The target is a bacterial cupin domain-containing protein.

Target sequence: MSFENKYEVTSFNADINEFKVQAIFNDSYSKEIQILMPKGSMMQEHSAPAPIIVQVLKGEIDFIIDNKANNLKEFDCIRVKANIAHSLIAKDNSIIRLSLFKNDTFSRVCSVKIKQ

Starting nanobody (VHH), numbered sequentially along its chain: QVKLEESGGGLVQAGGSLRLSCAASERLSDNSAVAWFRQAPGAEREFVAVILWKPGIAYYADSVKGRFTISRDNAKVTVYLQMNNLKREDTAVYFCAVGVNVPNIYSAKDYDYWGQGTQVTVSS

Co-folded model of the target and the binder:
């Protein structure tokens, strides 16, 4: 457990040069993940073992569930129940905030296929 | 090894229409993407349109949005590109490409199999 100060100040802002998954907060208090998605990048279909919240901080994505695209623009947010299959495609260079709950892990997010 | 055969190219006057076809030699996996790219003389290959095999959702380059429509026929394992209101700048060789688990749908380098191309020429 690394959260030892009374508070931490940080930012989800970053340059979008390549697909990247990075933990911003990752401890017993919270798990908040930054995902950088260059235009056209895709996260292949997967599911989380717990509920998730996905918010677009910059750009625009399609969040695909049940063969339907949910178009999310800057500031838009989607909450997804556990074990629901979904995929993502960036329609523009995008910064995504991903909130994990319960026993979900950063390593699970890192294992999502973007190449084979 | 998937083989792709494009057809439907030709000469057409500006404002006209063409329909390109891309027939695959074998069934495609659900996580496949089928795209059209085009290349004008002296230019790099440029993304035109893509259809995700499952769920059947399509994406387009801004330059063709509203004029081109990509579609598929699962039974024939064939992808179509309907090109309407053609402009001189649409003149190019059009290539069909297929990739599995494509990391970036707009990037030609991420596609595994390519057709030979079909010429589209738009005259005044």
């Amino acid at each position: 457990m690394s959260f030892e100060n009374k508070y931490e100040v940080t930012s989800f802002n970053a340059d979008i040069n390549e697909f990247k998954v990075q933990a911003i907060f990752n401890d017993s208090y919270s798990k908040e993940i930054q995902i950088l998605m260059p235009k056209g990048s895709m996260m292949q279909e997967h599911s989380a073992p717990a509920p998730i919240i996905v918010q677009v901080l910059k750009g625009e994505i399609d969040f695909i569930i049940d063969n339907k695209a949910n178009n999310l623009k800057e500031f838009d947010c989607i909450r997804v129940k556990a074990n629901i299959a979904h995929s993502l495609i960036a329609k523009d260079n995008s910064i995504i905030r991903l909130s994990l709950f319960k026993n979900d892990t950063f390593s699970r997010v890192c294992s999502v296929k973007i190449k084979q | 090894q998937v083989k792709l055969e494009e057809s439907g190219g030709g000469l057409v006057q500006a404002g006209g229409s063409l329909r390109l076809s891309c027939a695959a030699s074998e069934r495609l996996s659900d996580n496949s993407a089928v795209a059209w790219f085009r290349q004008a003389p002296g230019a790099e290959r440029e993304f035109v349109a893509v259809i995700l095999w499952k769920p059947g959702i399509a994406y387009y380059a801004d330059s063709v949005k509203g004029r081109f429509t990509i579609s598929r026929d699962n039974a024939k394992v064939t992808v179509y590109l309907q090109m309407n209101n053609l402009k001189r700048e649409d003149t190019a060789v059009y290539f069909c490409a297929v990739g599995v688990n494509v990391p970036n749908i707009y990037s030609a380098k991420d596609y595994d199999y390519w057709g030979q191309g079909t010429q589209v020429t738009v005259s005044s």

All structures and binding changes described here are computational predictions, unconfirmed by measurement.

## Variant 1: P55A

Is the interaction with the target likely to be reinforced by P55A in the binder's CDR2?

Yes, it is predicted to be reinforced, and this variant becomes the current lead. Alanine rests against target N67 as proline does, while binder I57 gains contact with target K68. Removing proline's rigid ring may let the loop settle more comfortably.

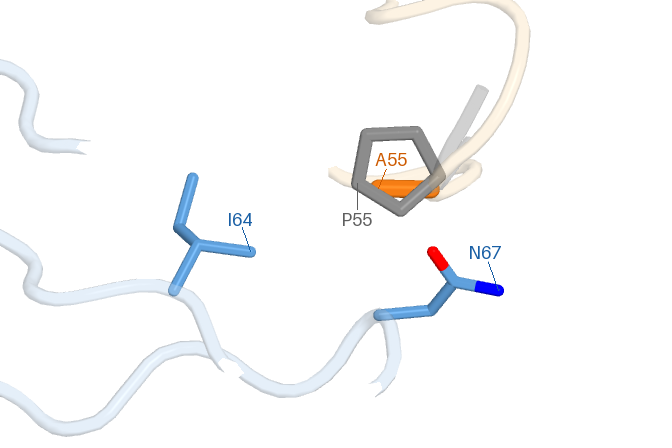
P55A beside target I64 and N67, with the old side chain gray, the new one orange and target residues blue. Each close-up shows one of several predicted models, with close polar atoms joined by dashes; the text counts only contacts that most of the models share.

## Variant 2: A55V+V102I

Does A55V+V102I, spanning CDR2 and CDR3, damage the interface?

Yes, predicted binding suffers, so neither mutation is kept. Binder residue 55 still touches target N67, and residue 102 retains its backbone hydrogen bond to target Q44. Both side chains grow, but the contacts do not explain the loss.

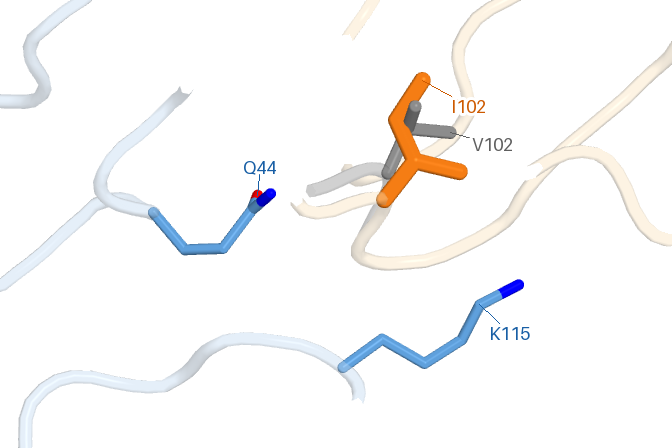
V102I with target Q44 and K115.

## Variant 3: L52F

Relative to the current lead, is the CDR2 variant L52F a tighter or a looser binder?

Much looser in the model, so leucine stays. Phenylalanine still meets target M42 and I89, but binder K54 loses its salt bridge to target E45, and binder I57 loses target K68 and A69. The bulky ring seems to displace the surrounding loop.

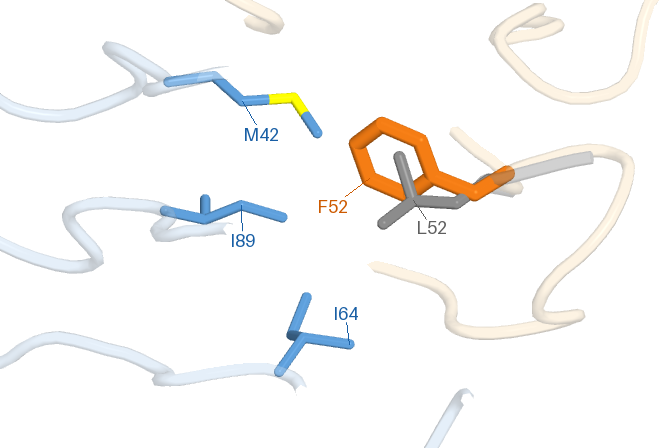
L52F with target M42, I64 and I89.

## Variant 4: I57E

How does I57E in CDR2 alter the way the binder recognises the target?

Predicted recognition worsens sharply, and the mutation is dropped. Isoleucine lies against target I64, K68 and A69, whereas the glutamate variant cannot be placed reliably. Burying a charge on this largely nonpolar patch is probably costly, despite the nearby lysine.

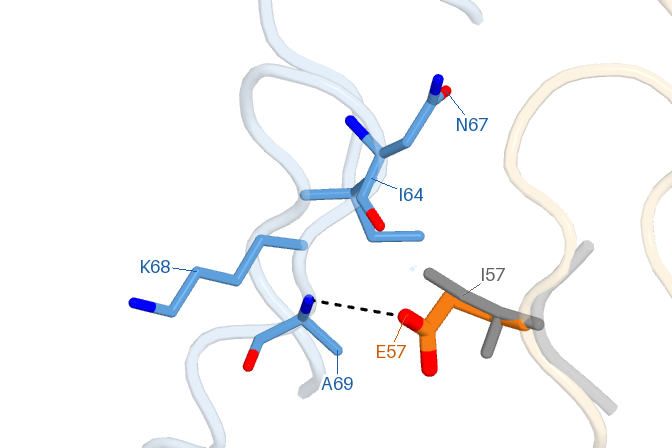
I57E with target I64, N67, K68 and A69.

## Variant 5: Y106H

How does Y106H in CDR3 change binding?

It leaves predicted binding about as is, and the current lead stands. Histidine covers target K39 and G40 as tyrosine does, and binder K54 picks up contact with target N67. Tyrosine's larger ring and hydroxyl appear dispensable.

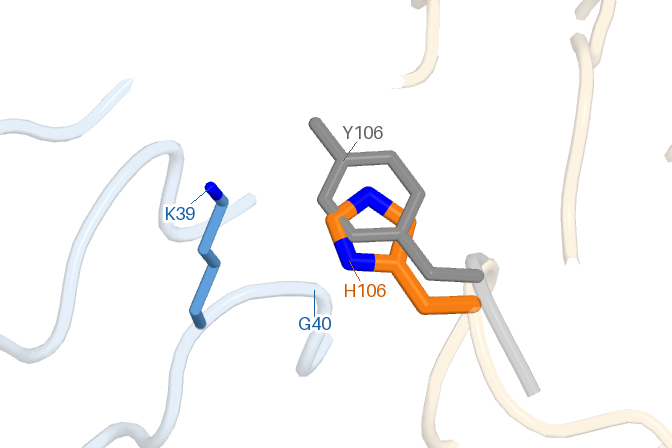
Y106H with target K39 and G40.

## Variant 6: N101L+Y106L

Tighter or looser binding after N101L+Y106L in CDR3?

Tighter, by prediction, and both mutations join P55A in the current lead. Binder residue 101 still touches target Q44, residue 106 still touches target K39 and G40, and binder K54 gains target N67. Leucine may suit the aliphatic stretches of glutamine and lysine, but neither mutation can be credited alone.

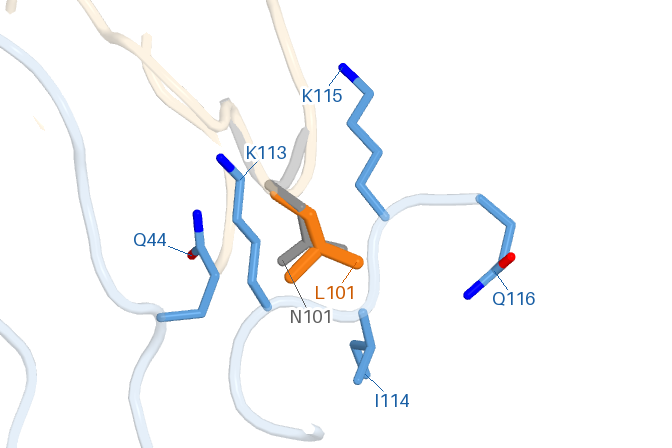
N101L with target Q44 and K113 to Q116.

## Variant 7: L101K

Is L101K in CDR3 likely to reinforce the interaction?

No, the modelled interaction is about as strong as before, and leucine remains. Lysine keeps the contact with target Q44, perhaps because its long hydrocarbon stem stands in for leucine while its charge reaches solvent.

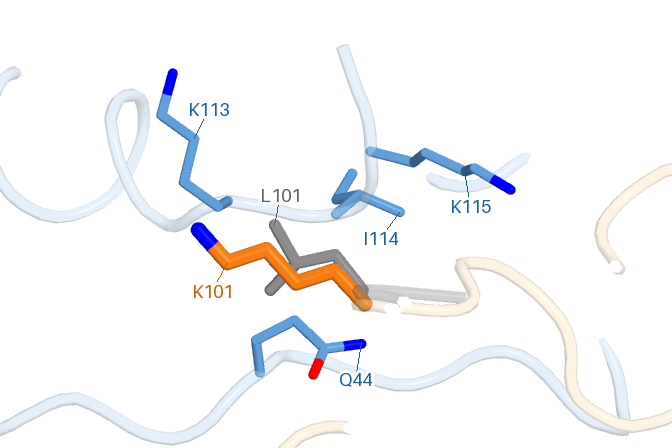
L101K with target Q44 and K113 to K115.

## Variant 8: N104H

Does N104H in CDR3 harm the interface?

Yes, binding is expected to suffer, so asparagine is retained. It hydrogen-bonds to the backbone of target K39 and fits against G40 and S41. Histidine keeps only the S41 contact, suggesting that its ring cannot reproduce the small amide's bonding geometry.

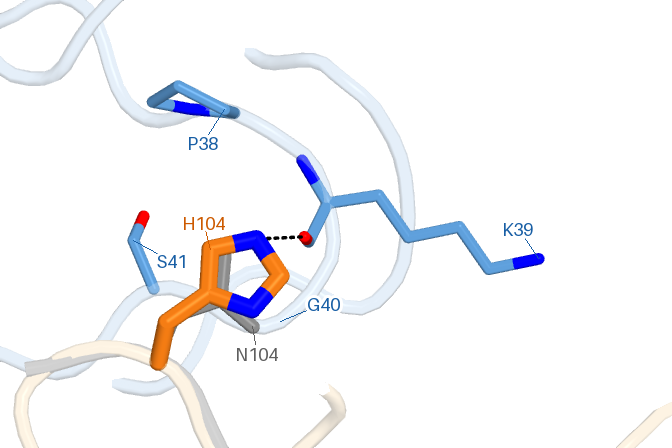
N104H with target P38 to S41.

## Variant 9: D112N

Compared with the current lead, does the CDR3 variant D112N bind more tightly or more loosely?

Neither: computed affinity roughly matches, and the mutation is not adopted. Removing the charge ends this residue's salt bridge with target K115, and binder D110 loses its backbone hydrogen bond to that lysine. Binder P103 gains target I114, which may compensate, or the salt bridge may simply contribute little.

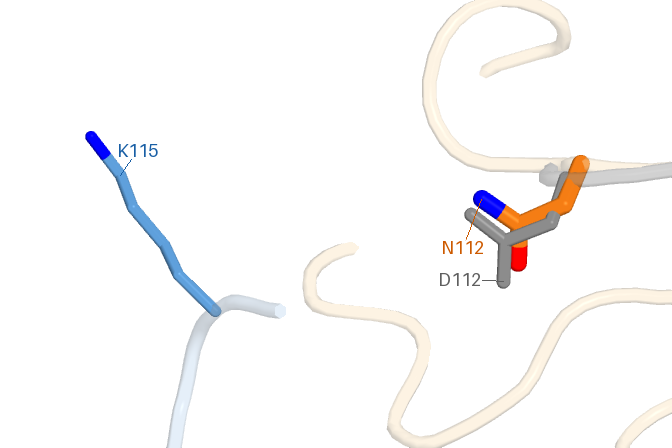
D112N with target K115.

## Variant 10: A55S+N104I

How does A55S+N104I, in CDR2 and CDR3, affect recognition of the target?

Modelled recognition becomes far worse, and both mutations are discarded. Serine keeps the contact with target N67, though binder K54 loses it, and binder P103 gains target I114. Isoleucine touches target G40 and S41 but cannot make asparagine's hydrogen bond to K39. That loss is a plausible cause, although A55S may share the blame.

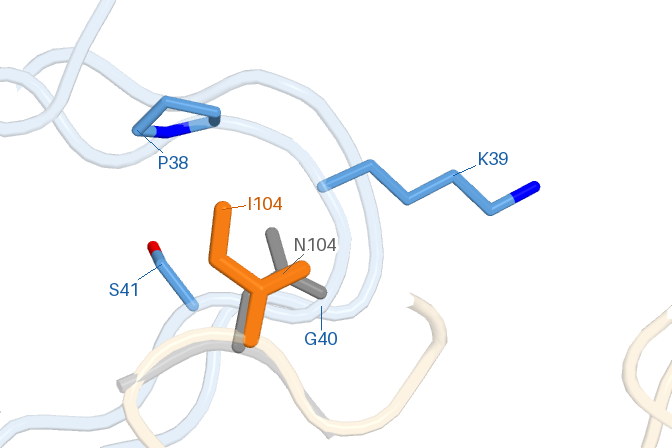
N104I with target P38 to S41.

## Variant 11: Y59F+L106Q

Briefly, what does Y59F+L106Q, in CDR2 and CDR3, do to binding?

It severely erodes predicted binding, leaving the current lead in place. No dependable bound structure emerges. In the lead, binder Y59 hydrogen-bonds to target D62 and lies against I89 and K91, while binder L106 covers target K39 and G40. Phenylalanine lacks the bonding hydroxyl and glutamine adds polarity, but their effects cannot be separated.

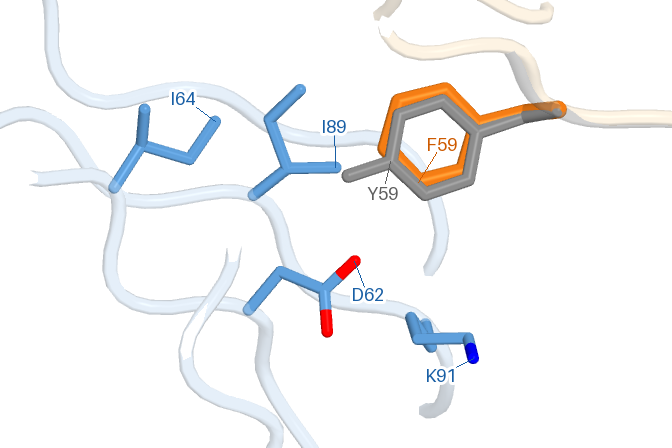
Y59F laid onto the earlier design's pose, with target D62, I89 and K91.

## Variant 12: N104R+D112Q

Is binding tighter or looser after N104R+D112Q in CDR3?

Looser, the model predicts, so the pair is set aside. Arginine loses the hydrogen bond to target K39 and only grazes G40 and S41. Binder residues 110 and 112 lose their bonds to target K115, while binder P103 gains target I114. D112N causes those same shifts at K115 and I114 harmlessly, which points toward N104R without proving it responsible.

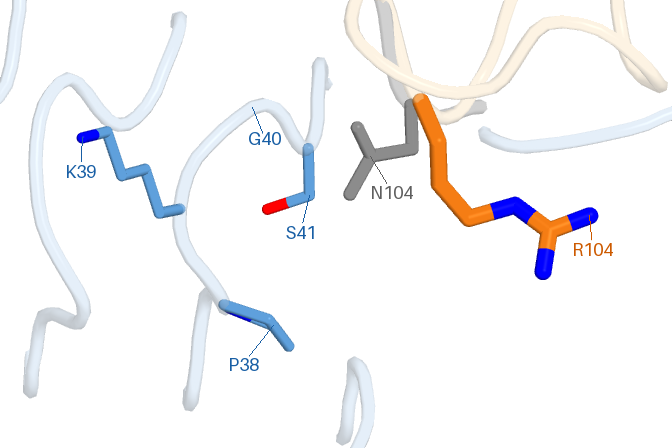
N104R with target P38 to S41.

## Variant 13: N104P+L106V

Is the interaction likely to be strengthened by N104P+L106V in CDR3?

No, it is predicted to be badly undermined, and the current lead is unchanged. Both original residues contact target K39 and G40, but the variant has no reliable placement. Proline removes the hydrogen-bonding amide and constrains the backbone, while valine shortens the reach of residue 106. Either could contribute.

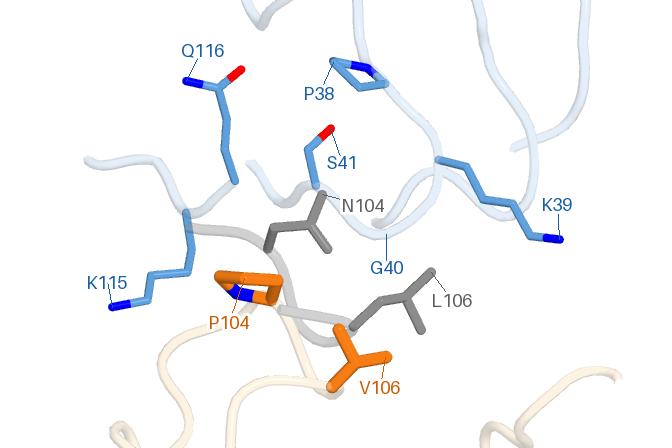
N104P+L106V with target P38 to S41, K115 and Q116.

## Variant 14: I105S

Would I105S in CDR3 damage the interface?

Yes, computed binding suffers greatly, so isoleucine stays. It nestles against target G40 and I89 and shares a backbone-to-backbone hydrogen bond with G40. With serine, the model finds no convincing complex. Serine could in principle make the same backbone bond, so the missing hydrophobic bulk is the likelier problem.

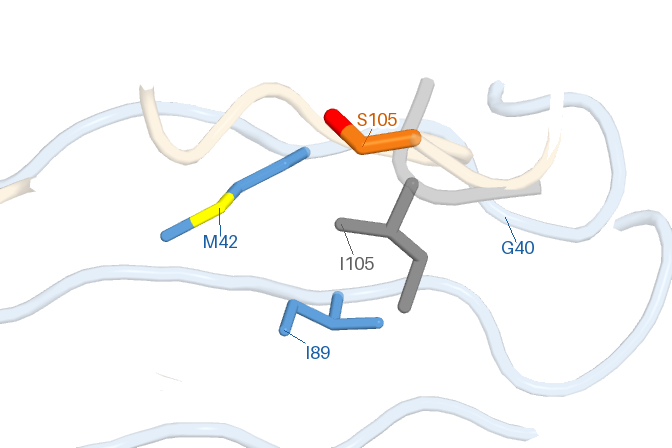
I105S laid onto the earlier design's pose, with target G40, M42 and I89.

## Variant 15: P103N

Against the current lead, is the CDR3 variant P103N a tighter or a looser binder?

Tighter in the prediction, and it becomes the current lead. Asparagine preserves proline's backbone hydrogen bond with target M42 and its contact with K115, then adds a hydrogen bond to the K115 backbone. This apparently outweighs two losses: binder K54's contact with target N67 and binder D110's backbone bond to target K115.

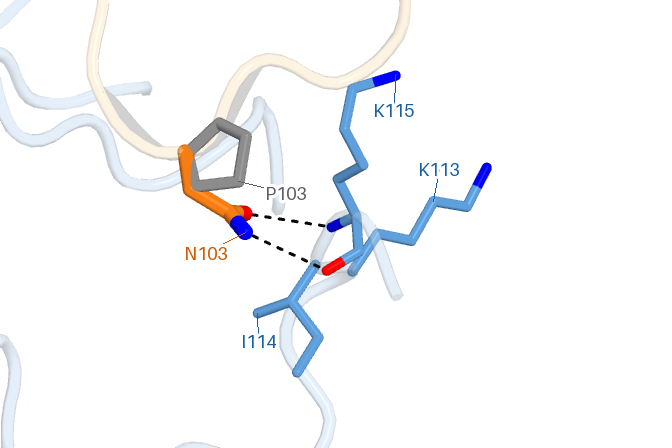
P103N with target K113, I114 and K115.

## Variant 16: L52F+L106V

How does L52F+L106V, in CDR2 and CDR3, change recognition?

Predicted recognition deteriorates markedly, and neither mutation is carried forward. Phenylalanine keeps target M42 and I89, but again binder K54 loses target E45 and binder I57 loses target K68 and A69, this time gaining N67. Valine loses target G40 and scarcely reaches K39. The earlier result for L52F alone suggests it could account for much of the damage.

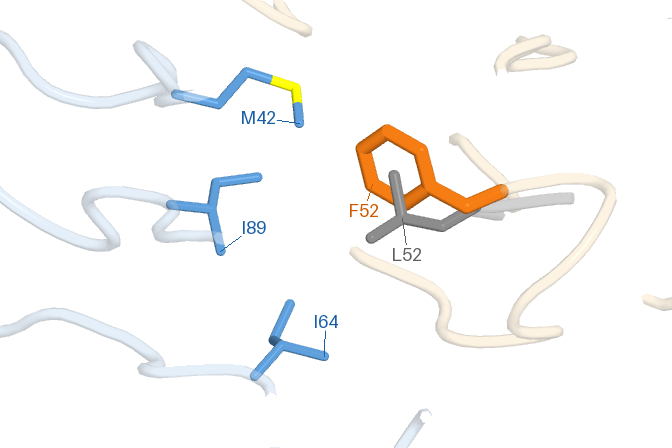
L52F with target M42, I64 and I89.

## Variant 17: Y59R

In short, how does Y59R in CDR2 change binding?

It greatly erodes expected binding, and tyrosine is kept. Tyrosine bonds to target D62 while lying against D62, I89 and K91, whereas the arginine variant yields no trustworthy pose. Although arginine could pair with aspartate, it probably cannot replace the fit of the flat ring and its hydroxyl.

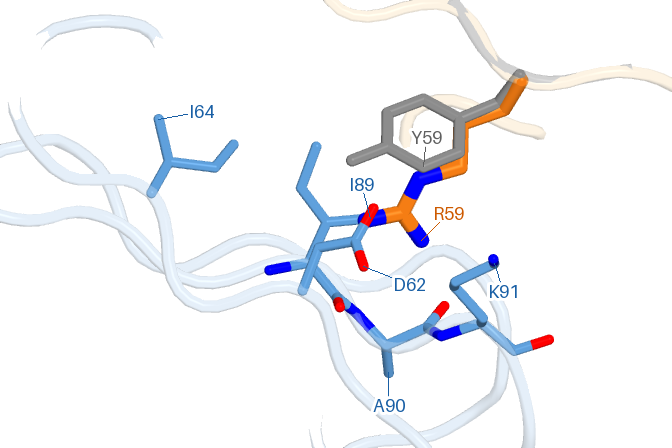
Y59R laid onto the earlier design's pose, with target D62, I89 and K91.

## The resulting design

Which design comes out best?

It is P55A+N101L+P103N+Y106L, predicted to bind far better than the starting nanobody, with a confidently modelled interface.

Final sequence: QVKLEESGGGLVQAGGSLRLSCAASERLSDNSAVAWFRQAPGAEREFVAVILWKAGIAYYADSVKGRFTISRDNAKVTVYLQMNNLKREDTAVYFCAVGVLVNNILSAKDYDYWGQGTQVTVSS

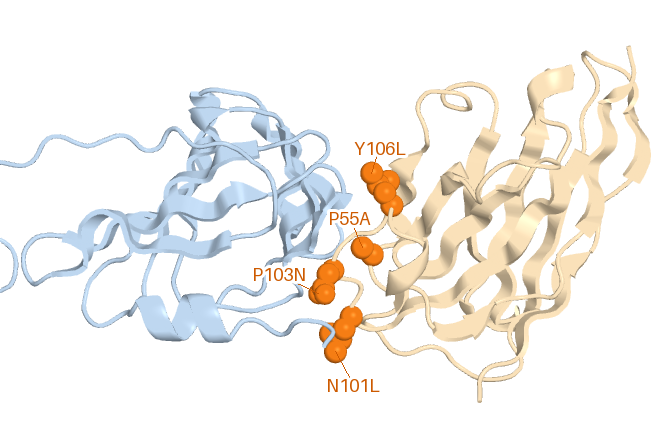
The final complex, with the target pale blue, the binder pale orange and side chains that differ from the start as orange spheres.

## What the target wants

What do the predictions favor in a binder?

In CDR2, they favor aliphatic side chains of moderate size: L52 against target M42 and I89, and I57 against target I64, K68 and A69. Binder Y59 supplies a ring and a hydrogen bond to target D62, binder K54 pairs with target E45, and alanine beats proline at position 55.

In CDR3, they favor hydrogen bonds to the target's backbone, from N103 to target M42 and K115 and from N104 to target K39, alongside hydrophobic I105 against target G40 and I89. Binder positions 101 and 106 do well as a pair of leucines, though lysine at 101 is tolerated, and the charge at 112 appears optional.

The predictions argue against phenylalanine at binder position 52, glutamate at 57, arginine at 59, serine at 105, and replacements at 104 that give up its hydrogen bond.